Substitutions in a nanobody modelled against an LprI-like domain from Bordetella

The target is a Bordetella lysozyme inhibitor LprI-like N-terminal domain-containing protein, or possibly one domain of it: MNACEAAIGNQPRTAMQACLSSRLKNAQENLQRAYARARDELKAIDSSATPHALQALKASRESFNVFMDKECKRQGAAMLGGSGSGDVELACQVALTRWRADALRQD

The starting binder is a nanobody of 116 residues: EVQLQASGGGLVQAGGSLRLSCAASRSISRYESSGWYRQAPGKQRELVASILSDGSTKYPDSVKGRFAISRDNAENTVYLQMNSLKPEDTAVYYCNTDDDNLNEFWGQGTQVTVSS

In silico complex, binder last:
């Protein structure tokens, strides 16, 4: 269950899209901060292995973006054209973006 | 499409100073990280200064105490102040900037030649 279901209560579904879009924007900002922090920690160490680690971080980011795009579209498509398919896709993006930011912070 | 413009190179006597500039065509990111690299003929490119998103700086021992990196966010420009220059500092100097999505942007090189 996504957090926006509780937050909007009985409001119209247009309120759902606005809530999810706002949560996605916040999650994206947190993820950008997490990537910058991960990059800077590697640069601060400045070892002979730092270039390889930065390249792996960049490649992992690219793969995550592709995975998230396709998986969230898959979840939306599984609604078979039903109402709320866009909400499912956005909710998926919020959840995965939050997960990625938390995973980067755990390092 | 961000463009970085490196400038300020030239010919200088040993013991002299130069200031390199790396101007970005627009603001890149509030969490950007920048660096200066150099490459002498027949050698690999090496980092000579970095400035991280929190403003902290790093230098290899070969230039520590002689080089200083700084950033002017109002001018979208990163500087490298090079003091007490030695013939061994002769190289093409490159700047780069990474944004918070790990995109790299590189400037063209500027030649620094230190005569003995």
């Amino acid at each position: 269950m996504n957090a926006c279901e509780a937050a909007i209560g009985n409001q119209p579904r247009t309120a759902m899209q606005a809530c999810l879009s706002s949560r996605l924007k916040n999650a994206q900002e947190n993820l950008q901060r997490a990537y910058a922090r991960a990059r800077d920690e590697l640069k601060a160490i400045d070892s002979s292995a730092t270039p390889h680690a930065l390249q792996a971080l960049k490649a992992s980011r690219e793969s995550f973006n592709v995975f998230m795009d396709k998986e969230c579209k898959r979840q939306g498509a599984a609604m078979l054209g039903g109402s709320g398919s866009g909400d499912v896709e956005l909710a998926c993006q919020v959840a995965l973006t939050r997960w990625r930011a938390d995973a980067l912070r755990q390092d | 499409e961000v463009q970085l413009q490196a400038s300020g190179g030239g010919l200088v006597q040993a013991g002299g100073s130069l200031r390199l500039s790396c101007a970005a065509s627009r603001s890149i990111s509030r969490y950007e990280s920048s660096g200066w690299y150099r490459q002498a003929p027949g050698k690999q490119r090496e980092l000579v200064a970095s400035i991280l998103s929190d403003g902290s700086t790093k230098y290899p021992d070969s230039v520590k105490g002689r080089f200083a990196i700084s950033r002017d966010n109002a001018e979208n420009t990163v500087y490298l102040q090079m003091n007490s220059l030695k013939p061994e500092d002769t190289a093409v100097y490159y700047c780069n900037t990474d944004d918070d999505n790990l995109n790299e942007f590189w400037g063209q090189g500027t030649q620094v030649t230190v005569s003995s």

The site is mostly helical and runs from target Glu29 to Arg61, with loop residues Asp46 and Ser48. Its charged side chains include Arg33, Arg39, Asp40, Lys43, Lys58 and Arg61, and all three nanobody CDR loops reach it. Numbering is sequential along each chain and follows no antibody scheme. Every structure and effect on binding is a computational judgement of a predicted interface, not a measurement. Each round modifies the reference, the best design so far, and is compared with it.

Under the Ser33Ala+Leu52Tyr variant, interaction with the target is predicted to be favoured. In CDR1, Ala33 gives up the serine's hydrogen bond to target Lys43, while in CDR2, Tyr52 keeps the leucine's packing against target Asp40 and Ala44 but leaves Lys43. CDR3 gains hydrogen bonds to target Gln32, Arg61 and Lys58, although others to Arg33 and Arg39 disappear. Neither substitution can be credited alone, and the pair enters the reference.

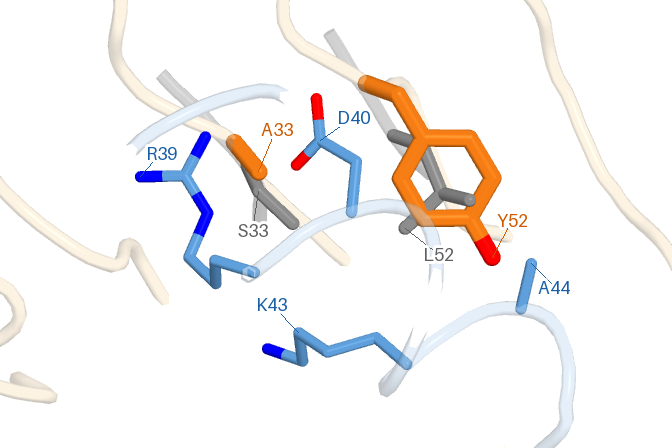
Ser33Ala+Leu52Tyr beside target Arg39, Asp40, Lys43 and Ala44, with old side chains gray, new ones orange and target residues blue. These views use one predicted model apiece and draw its polar contacts as dashes; only those that persist from model to model count as bonds in the text.

The modelled grip of the Leu102Met variant neither tightens nor loosens. At this CDR3 position, methionine lies against target Arg39, Leu57, Lys58 and Arg61 just as leucine does, suggesting that either flexible hydrophobic side chain suits their nonpolar portions. Leucine stays.

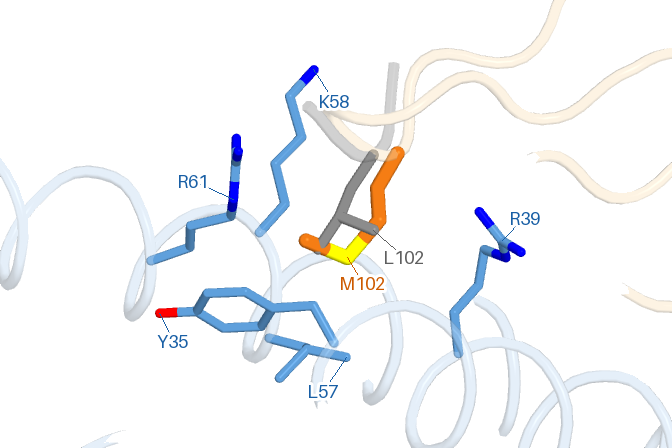
Leu102Met with target Tyr35, Arg39, Leu57, Lys58 and Arg61.

Next, Ser53Val+Asp98Leu is examined. Predicted binding is greatly diminished, and no reliable pose emerges. In the reference, Ser53 of CDR2 hydrogen-bonds to target Asp40, and Asp98 of CDR3 forms a salt bridge with target Lys43. Hydrophobic side chains can replace neither interaction, so either loss could be responsible. Both substitutions are dropped.

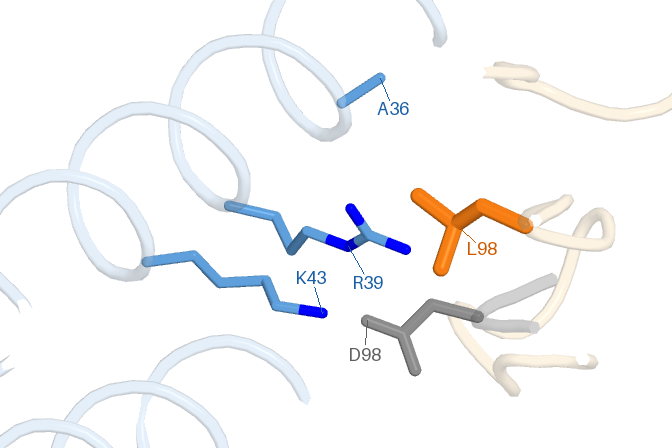
Asp98Leu with target Ala36, Arg39 and Lys43.

The computed verdict on Arg30Gln+Glu32Gly is improved binding. Arg30 in CDR1 sits close to the like charge of target Arg33, whereas Gln30 makes no lasting contact. Binder position 32 only grazes target Arg39 before and after, but Asp98 gains a salt bridge to that arginine. Relief of repulsion is a plausible cause, though the glycine may contribute. Both are carried forward.

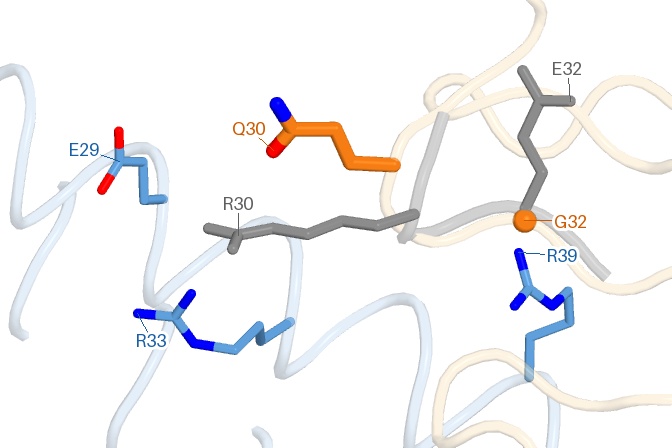
Arg30Gln+Glu32Gly with target Glu29, Arg33 and Arg39.

Ser53Asp is predicted to weaken binding severely, leaving the complex without a dependable model. The serine engages target Asp40 through both side-chain and backbone hydrogen bonds. Aspartate probably removes a donor and sets one negative charge against another, so serine is kept.

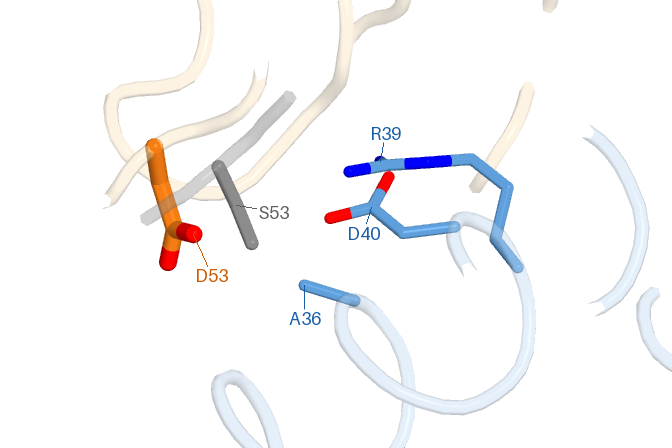
Ser53Asp laid onto the earlier design's pose, with target Ala36, Arg39 and Asp40.

The Tyr52Arg variant is set against the reference, and its predicted binding is inferior. Arginine still rests on target Asp40 but forms no salt bridge with it, and the tyrosine's contact with target Ala44 is lost. Nearby target Lys43 may make a positive charge unwelcome. Tyrosine remains.

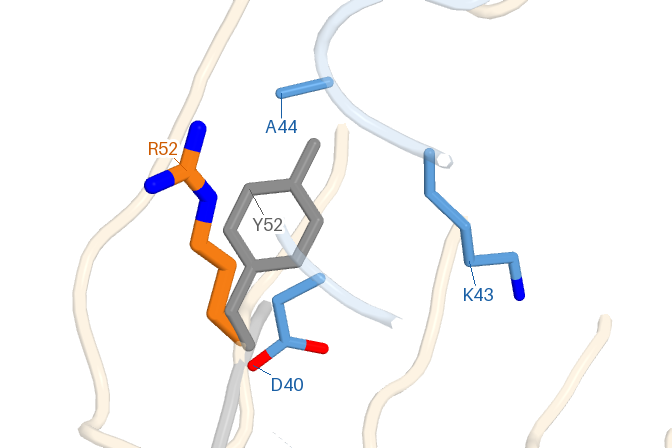
Tyr52Arg with target Asp40, Lys43 and Ala44.

Under Tyr31Arg+Tyr52Phe, the interaction is expected to be essentially unaffected. Arg31 in CDR1 preserves packing on target Gln32 and Arg33 and a backbone hydrogen bond to Arg39, but lacks the hydrogen bond to Arg33 that Tyr31 makes in the current reference. Phe52 adds target Lys43 to its contacts with Asp40 and Ala44. A loss and a gain may cancel, and neither substitution is adopted.

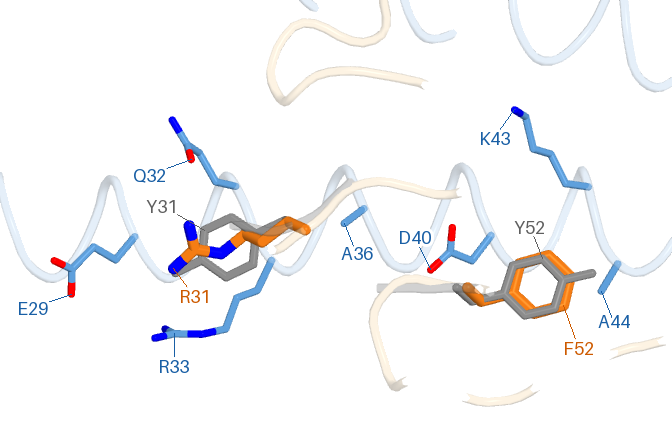
Tyr31Arg+Tyr52Phe with target Glu29, Gln32, Arg33, Ala36, Asp40, Lys43 and Ala44.

The predicted grip of the Tyr52His variant loosens sharply. Histidine makes its own hydrogen bond to target Asp40, but binder Ser53 loses both of its bonds to that residue, and binder Lys58 loses one to the backbone of target Ala44. The new bond apparently comes at the expense of a better arrangement, and histidine is discarded.

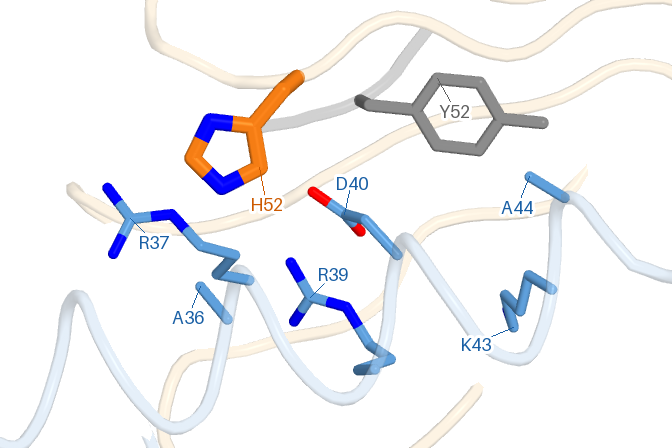
Tyr52His with target Arg39, Asp40, Lys43 and Ala44.

Here Asp100Thr is examined. Computed binding is much diminished, with no trustworthy placement of the nanobody. Asp100 in CDR3 only brushes target Gln32 and Arg61, so its contacts do not explain the result. It may support the loop's shape or complement the site's positive charge, and it is retained.

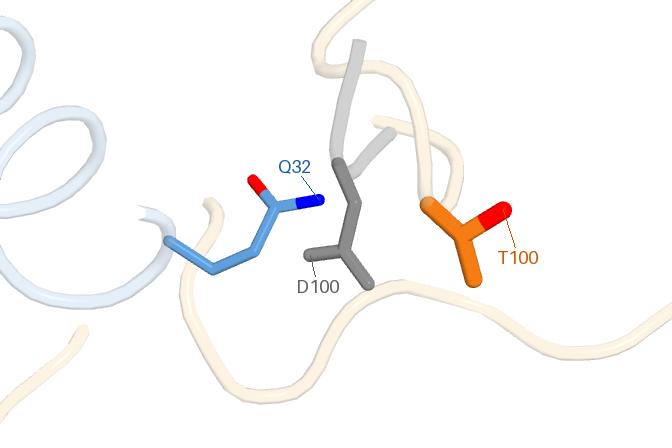
Asp100Thr laid onto the earlier design's pose, with target Gln32.

The verdict on Asp98Gly+Asn103Tyr is greatly reduced predicted binding, and the pose becomes uncertain. Glycine cannot make the salt bridges from Asp98 to target Arg39 and Lys43, while tyrosine replaces a CDR3 asparagine that hydrogen-bonds to target Lys58. Their effects cannot be separated, and the reference stands.

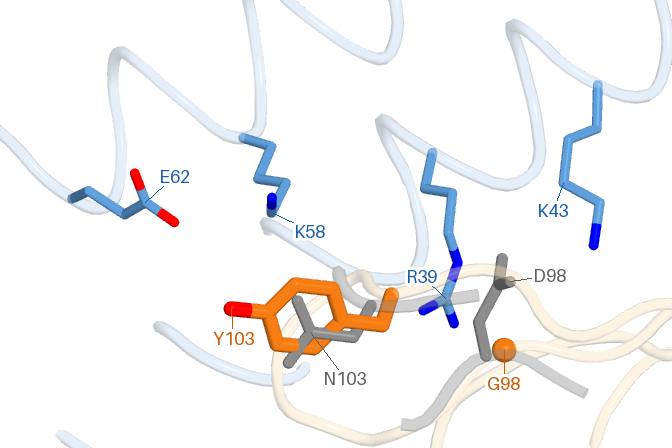
Asp98Gly+Asn103Tyr with target Arg39, Lys43, Lys58 and Glu62.

Asp99Asn weakens predicted binding drastically, and no convincing complex forms. This CDR3 aspartate makes only marginal contact with target Arg39, too little to account for the effect. Since asparagine is nearly the same size, the negative charge may matter, either at a distance or within the loop. Aspartate stays.

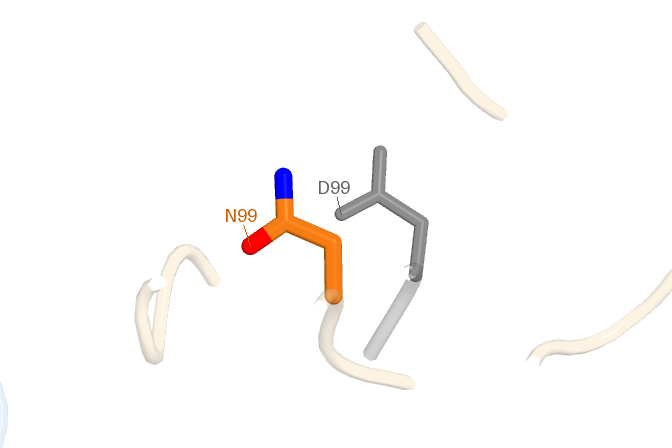
Asp99Asn laid onto the earlier design's pose, with no target residue near enough to be drawn.

Set against the reference, Tyr31Phe proves inferior in modelled binding. The ring still lies on target Gln32 and Arg33, and the backbone bond to Arg39 survives, but the hydrogen bond to Arg33 goes with the hydroxyl. That group therefore seems useful and is kept, although the Tyr31Arg+Tyr52Phe variant lost the same bond at no net cost.

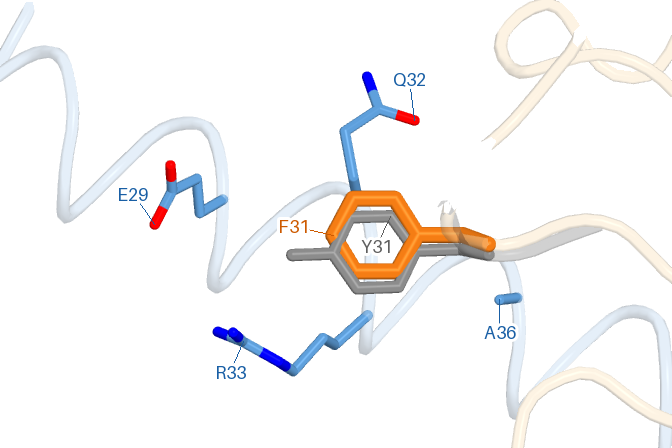
Tyr31Phe with target Glu29, Gln32, Arg33 and Ala36.

Under the Ala33Phe variant, interaction is predicted to be favoured. Alanine scarcely reaches target Arg39 and Asp40, whereas the phenyl ring packs against Arg39 and Lys43, whose long side chains offer nonpolar surface. Binder Asn96 gains a hydrogen bond to target Lys43, and Leu102 reaches target Tyr35. Fuller packing appears to outweigh the lost salt bridge between Asp98 and target Arg39, and Phe33 joins the reference.

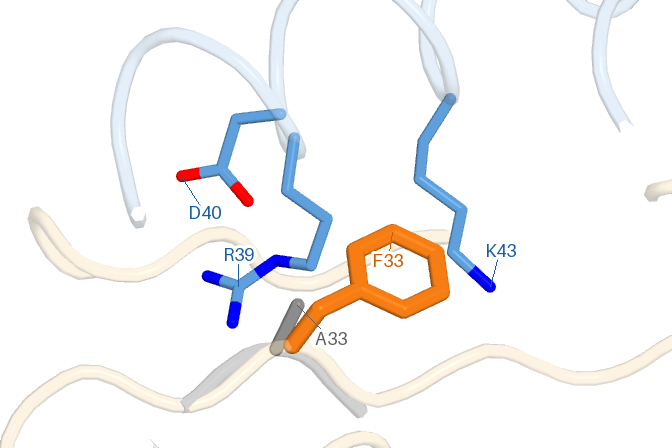
Ala33Phe with target Arg39, Asp40 and Lys43.

The computed grip of the Leu102Tyr variant loosens greatly, and its position on the target is unresolved. Leucine nestles among target Tyr35, Arg39, Leu57, Lys58 and Arg61. Given that methionine was tolerated, this space probably accepts a pliable aliphatic chain more readily than a rigid, hydroxyl-bearing ring. Leucine is retained.

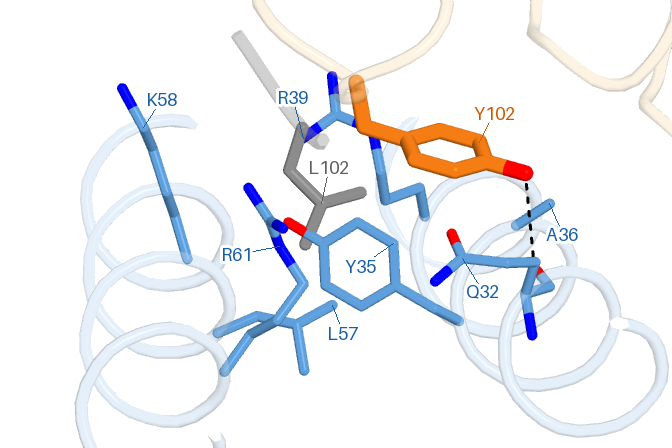
Leu102Tyr with target Tyr35, Arg39, Leu57, Lys58 and Arg61.

Tyr52Gln is examined next, and predicted binding is enhanced by it. Glutamine keeps the packing on target Asp40 and relinquishes Ala44, while binder Asp99 regains a backbone hydrogen bond to target Arg39. Arginine and histidine also left Ala44, so that contact cannot alone decide the outcome. A neutral, flexible side chain may sit more easily now that Phe33 is present. Gln52 is carried forward.

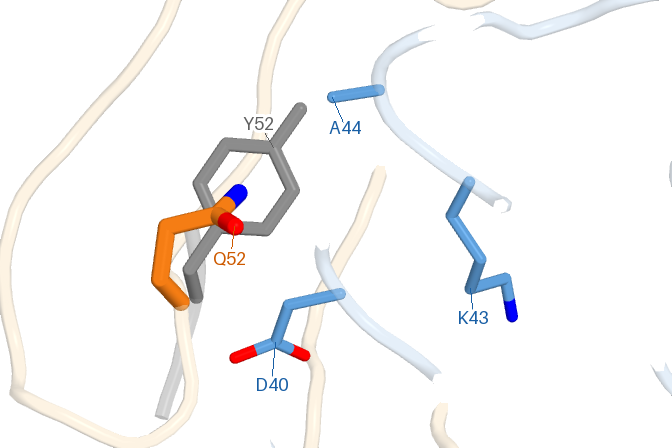
Tyr52Gln with target Asp40, Lys43 and Ala44.

The modelled verdict on Gln52Leu is practically unchanged binding. Leucine, the starting residue here, rests on target Asp40 as glutamine does. This suggests that the amide is dispensable and that uncharged, non-aromatic packing suffices. The reference keeps glutamine.

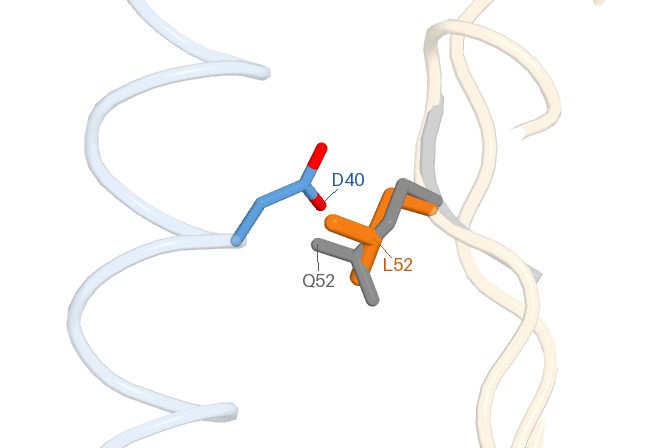
Gln52Leu with target Asp40.

Gly32Asn+Phe33Asn is predicted to weaken binding profoundly, with no credible pose. The pair removes the ring lying against target Arg39 and Lys43 and adds a side chain where glycine just skims Arg39. Lost packing or an altered CDR1 conformation could each contribute, and neither substitution is kept.

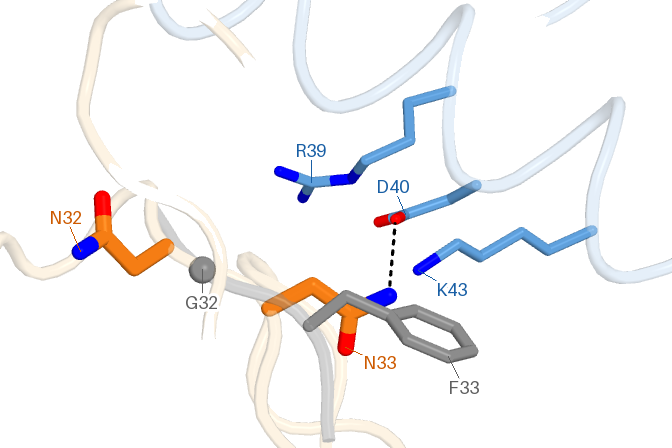
Gly32Asn+Phe33Asn with target Arg39, Asp40 and Lys43.

Compared with the reference, Phe33Asp+Leu102Tyr is far inferior in predicted binding and cannot be placed reliably. It replaces both the ring on target Arg39 and Lys43 and the leucine beside target Tyr35 and Leu57. Because Leu102Tyr was similarly damaging alone, the round says little about aspartate at binder position 33. Both are set aside.

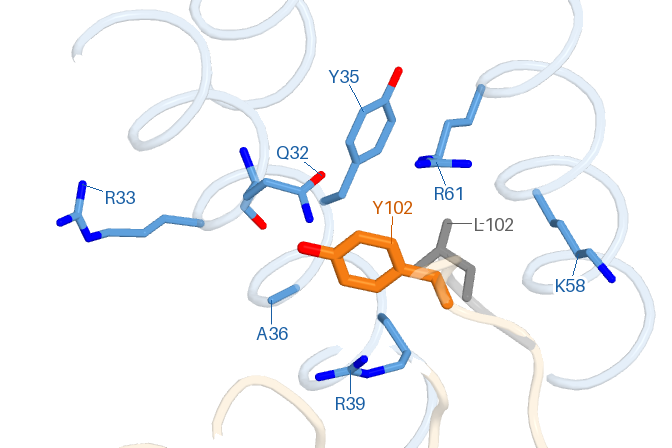
Leu102Tyr laid onto the earlier design's pose, with target Tyr35, Arg39, Lys58 and Arg61.

Under Asp98Asn, interaction is expected to be disfavoured. Asparagine still packs on target Arg39, but the salt bridge to Lys43 becomes a hydrogen bond, and binder Asp99 loses its backbone bond to target Arg39. The charge itself appears valuable, consistent with the poor showing of the pairs containing leucine or glycine here. Asp98 stays.

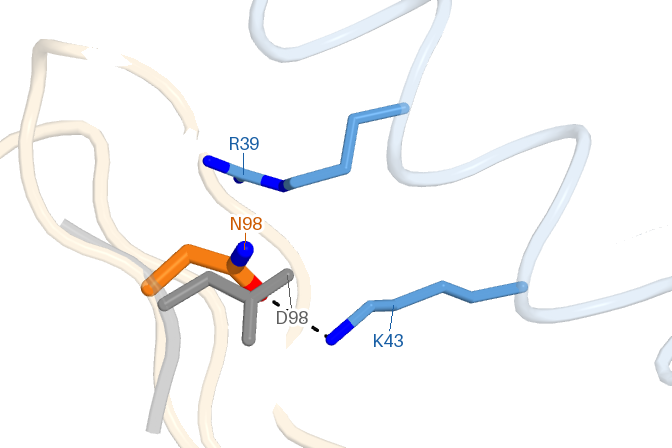
Asp98Asn with target Arg39 and Lys43.

The best design overall carries Arg30Gln+Glu32Gly+Ser33Phe+Leu52Gln relative to the start. Its interface is modelled with confidence, and its predicted binding is far better than the starting nanobody's: EVQLQASGGGLVQAGGSLRLSCAASRSISQYGFSGWYRQAPGKQRELVASIQSDGSTKYPDSVKGRFAISRDNAENTVYLQMNSLKPEDTAVYYCNTDDDNLNEFWGQGTQVTVSS

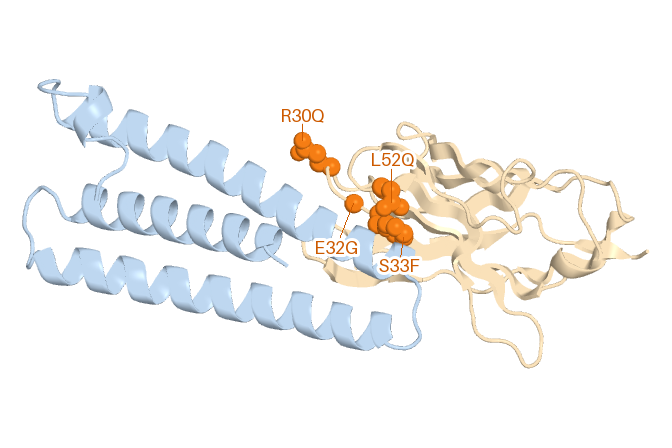
The whole final complex, with the target pale blue, the binder pale orange and side chains that differ from the start as orange spheres.

The predictions favour a binder that meets target Arg39 and Lys43 with both packing and negative charge. Binder Phe33 supplies an aromatic surface, and Asp98 a salt bridge to target Lys43, which binder Asn96 and Glu104 also engage. Aspartate is preferred at binder positions 99 and 100 too, for reasons their contacts leave unclear. Opposite target Asp40, the models favour a small hydrogen-bond donor, Ser53, beside glutamine or leucine at position 52.

The hollow around target Tyr35 and Leu57 suits leucine or methionine at binder position 102, flanked by Asn101 and Asn103, which hydrogen-bond to target Arg61 and Lys58. Near target Arg33, tyrosine is favoured over phenylalanine at binder position 31, although its hydroxyl bond is absent from the final model, and Gln30 with Gly32 is preferred to the original charged pair. The predictions argue against neutralising the CDR3 aspartates at 98 to 100, and against aspartate at binder position 53, arginine or histidine at 52, and tyrosine at 102.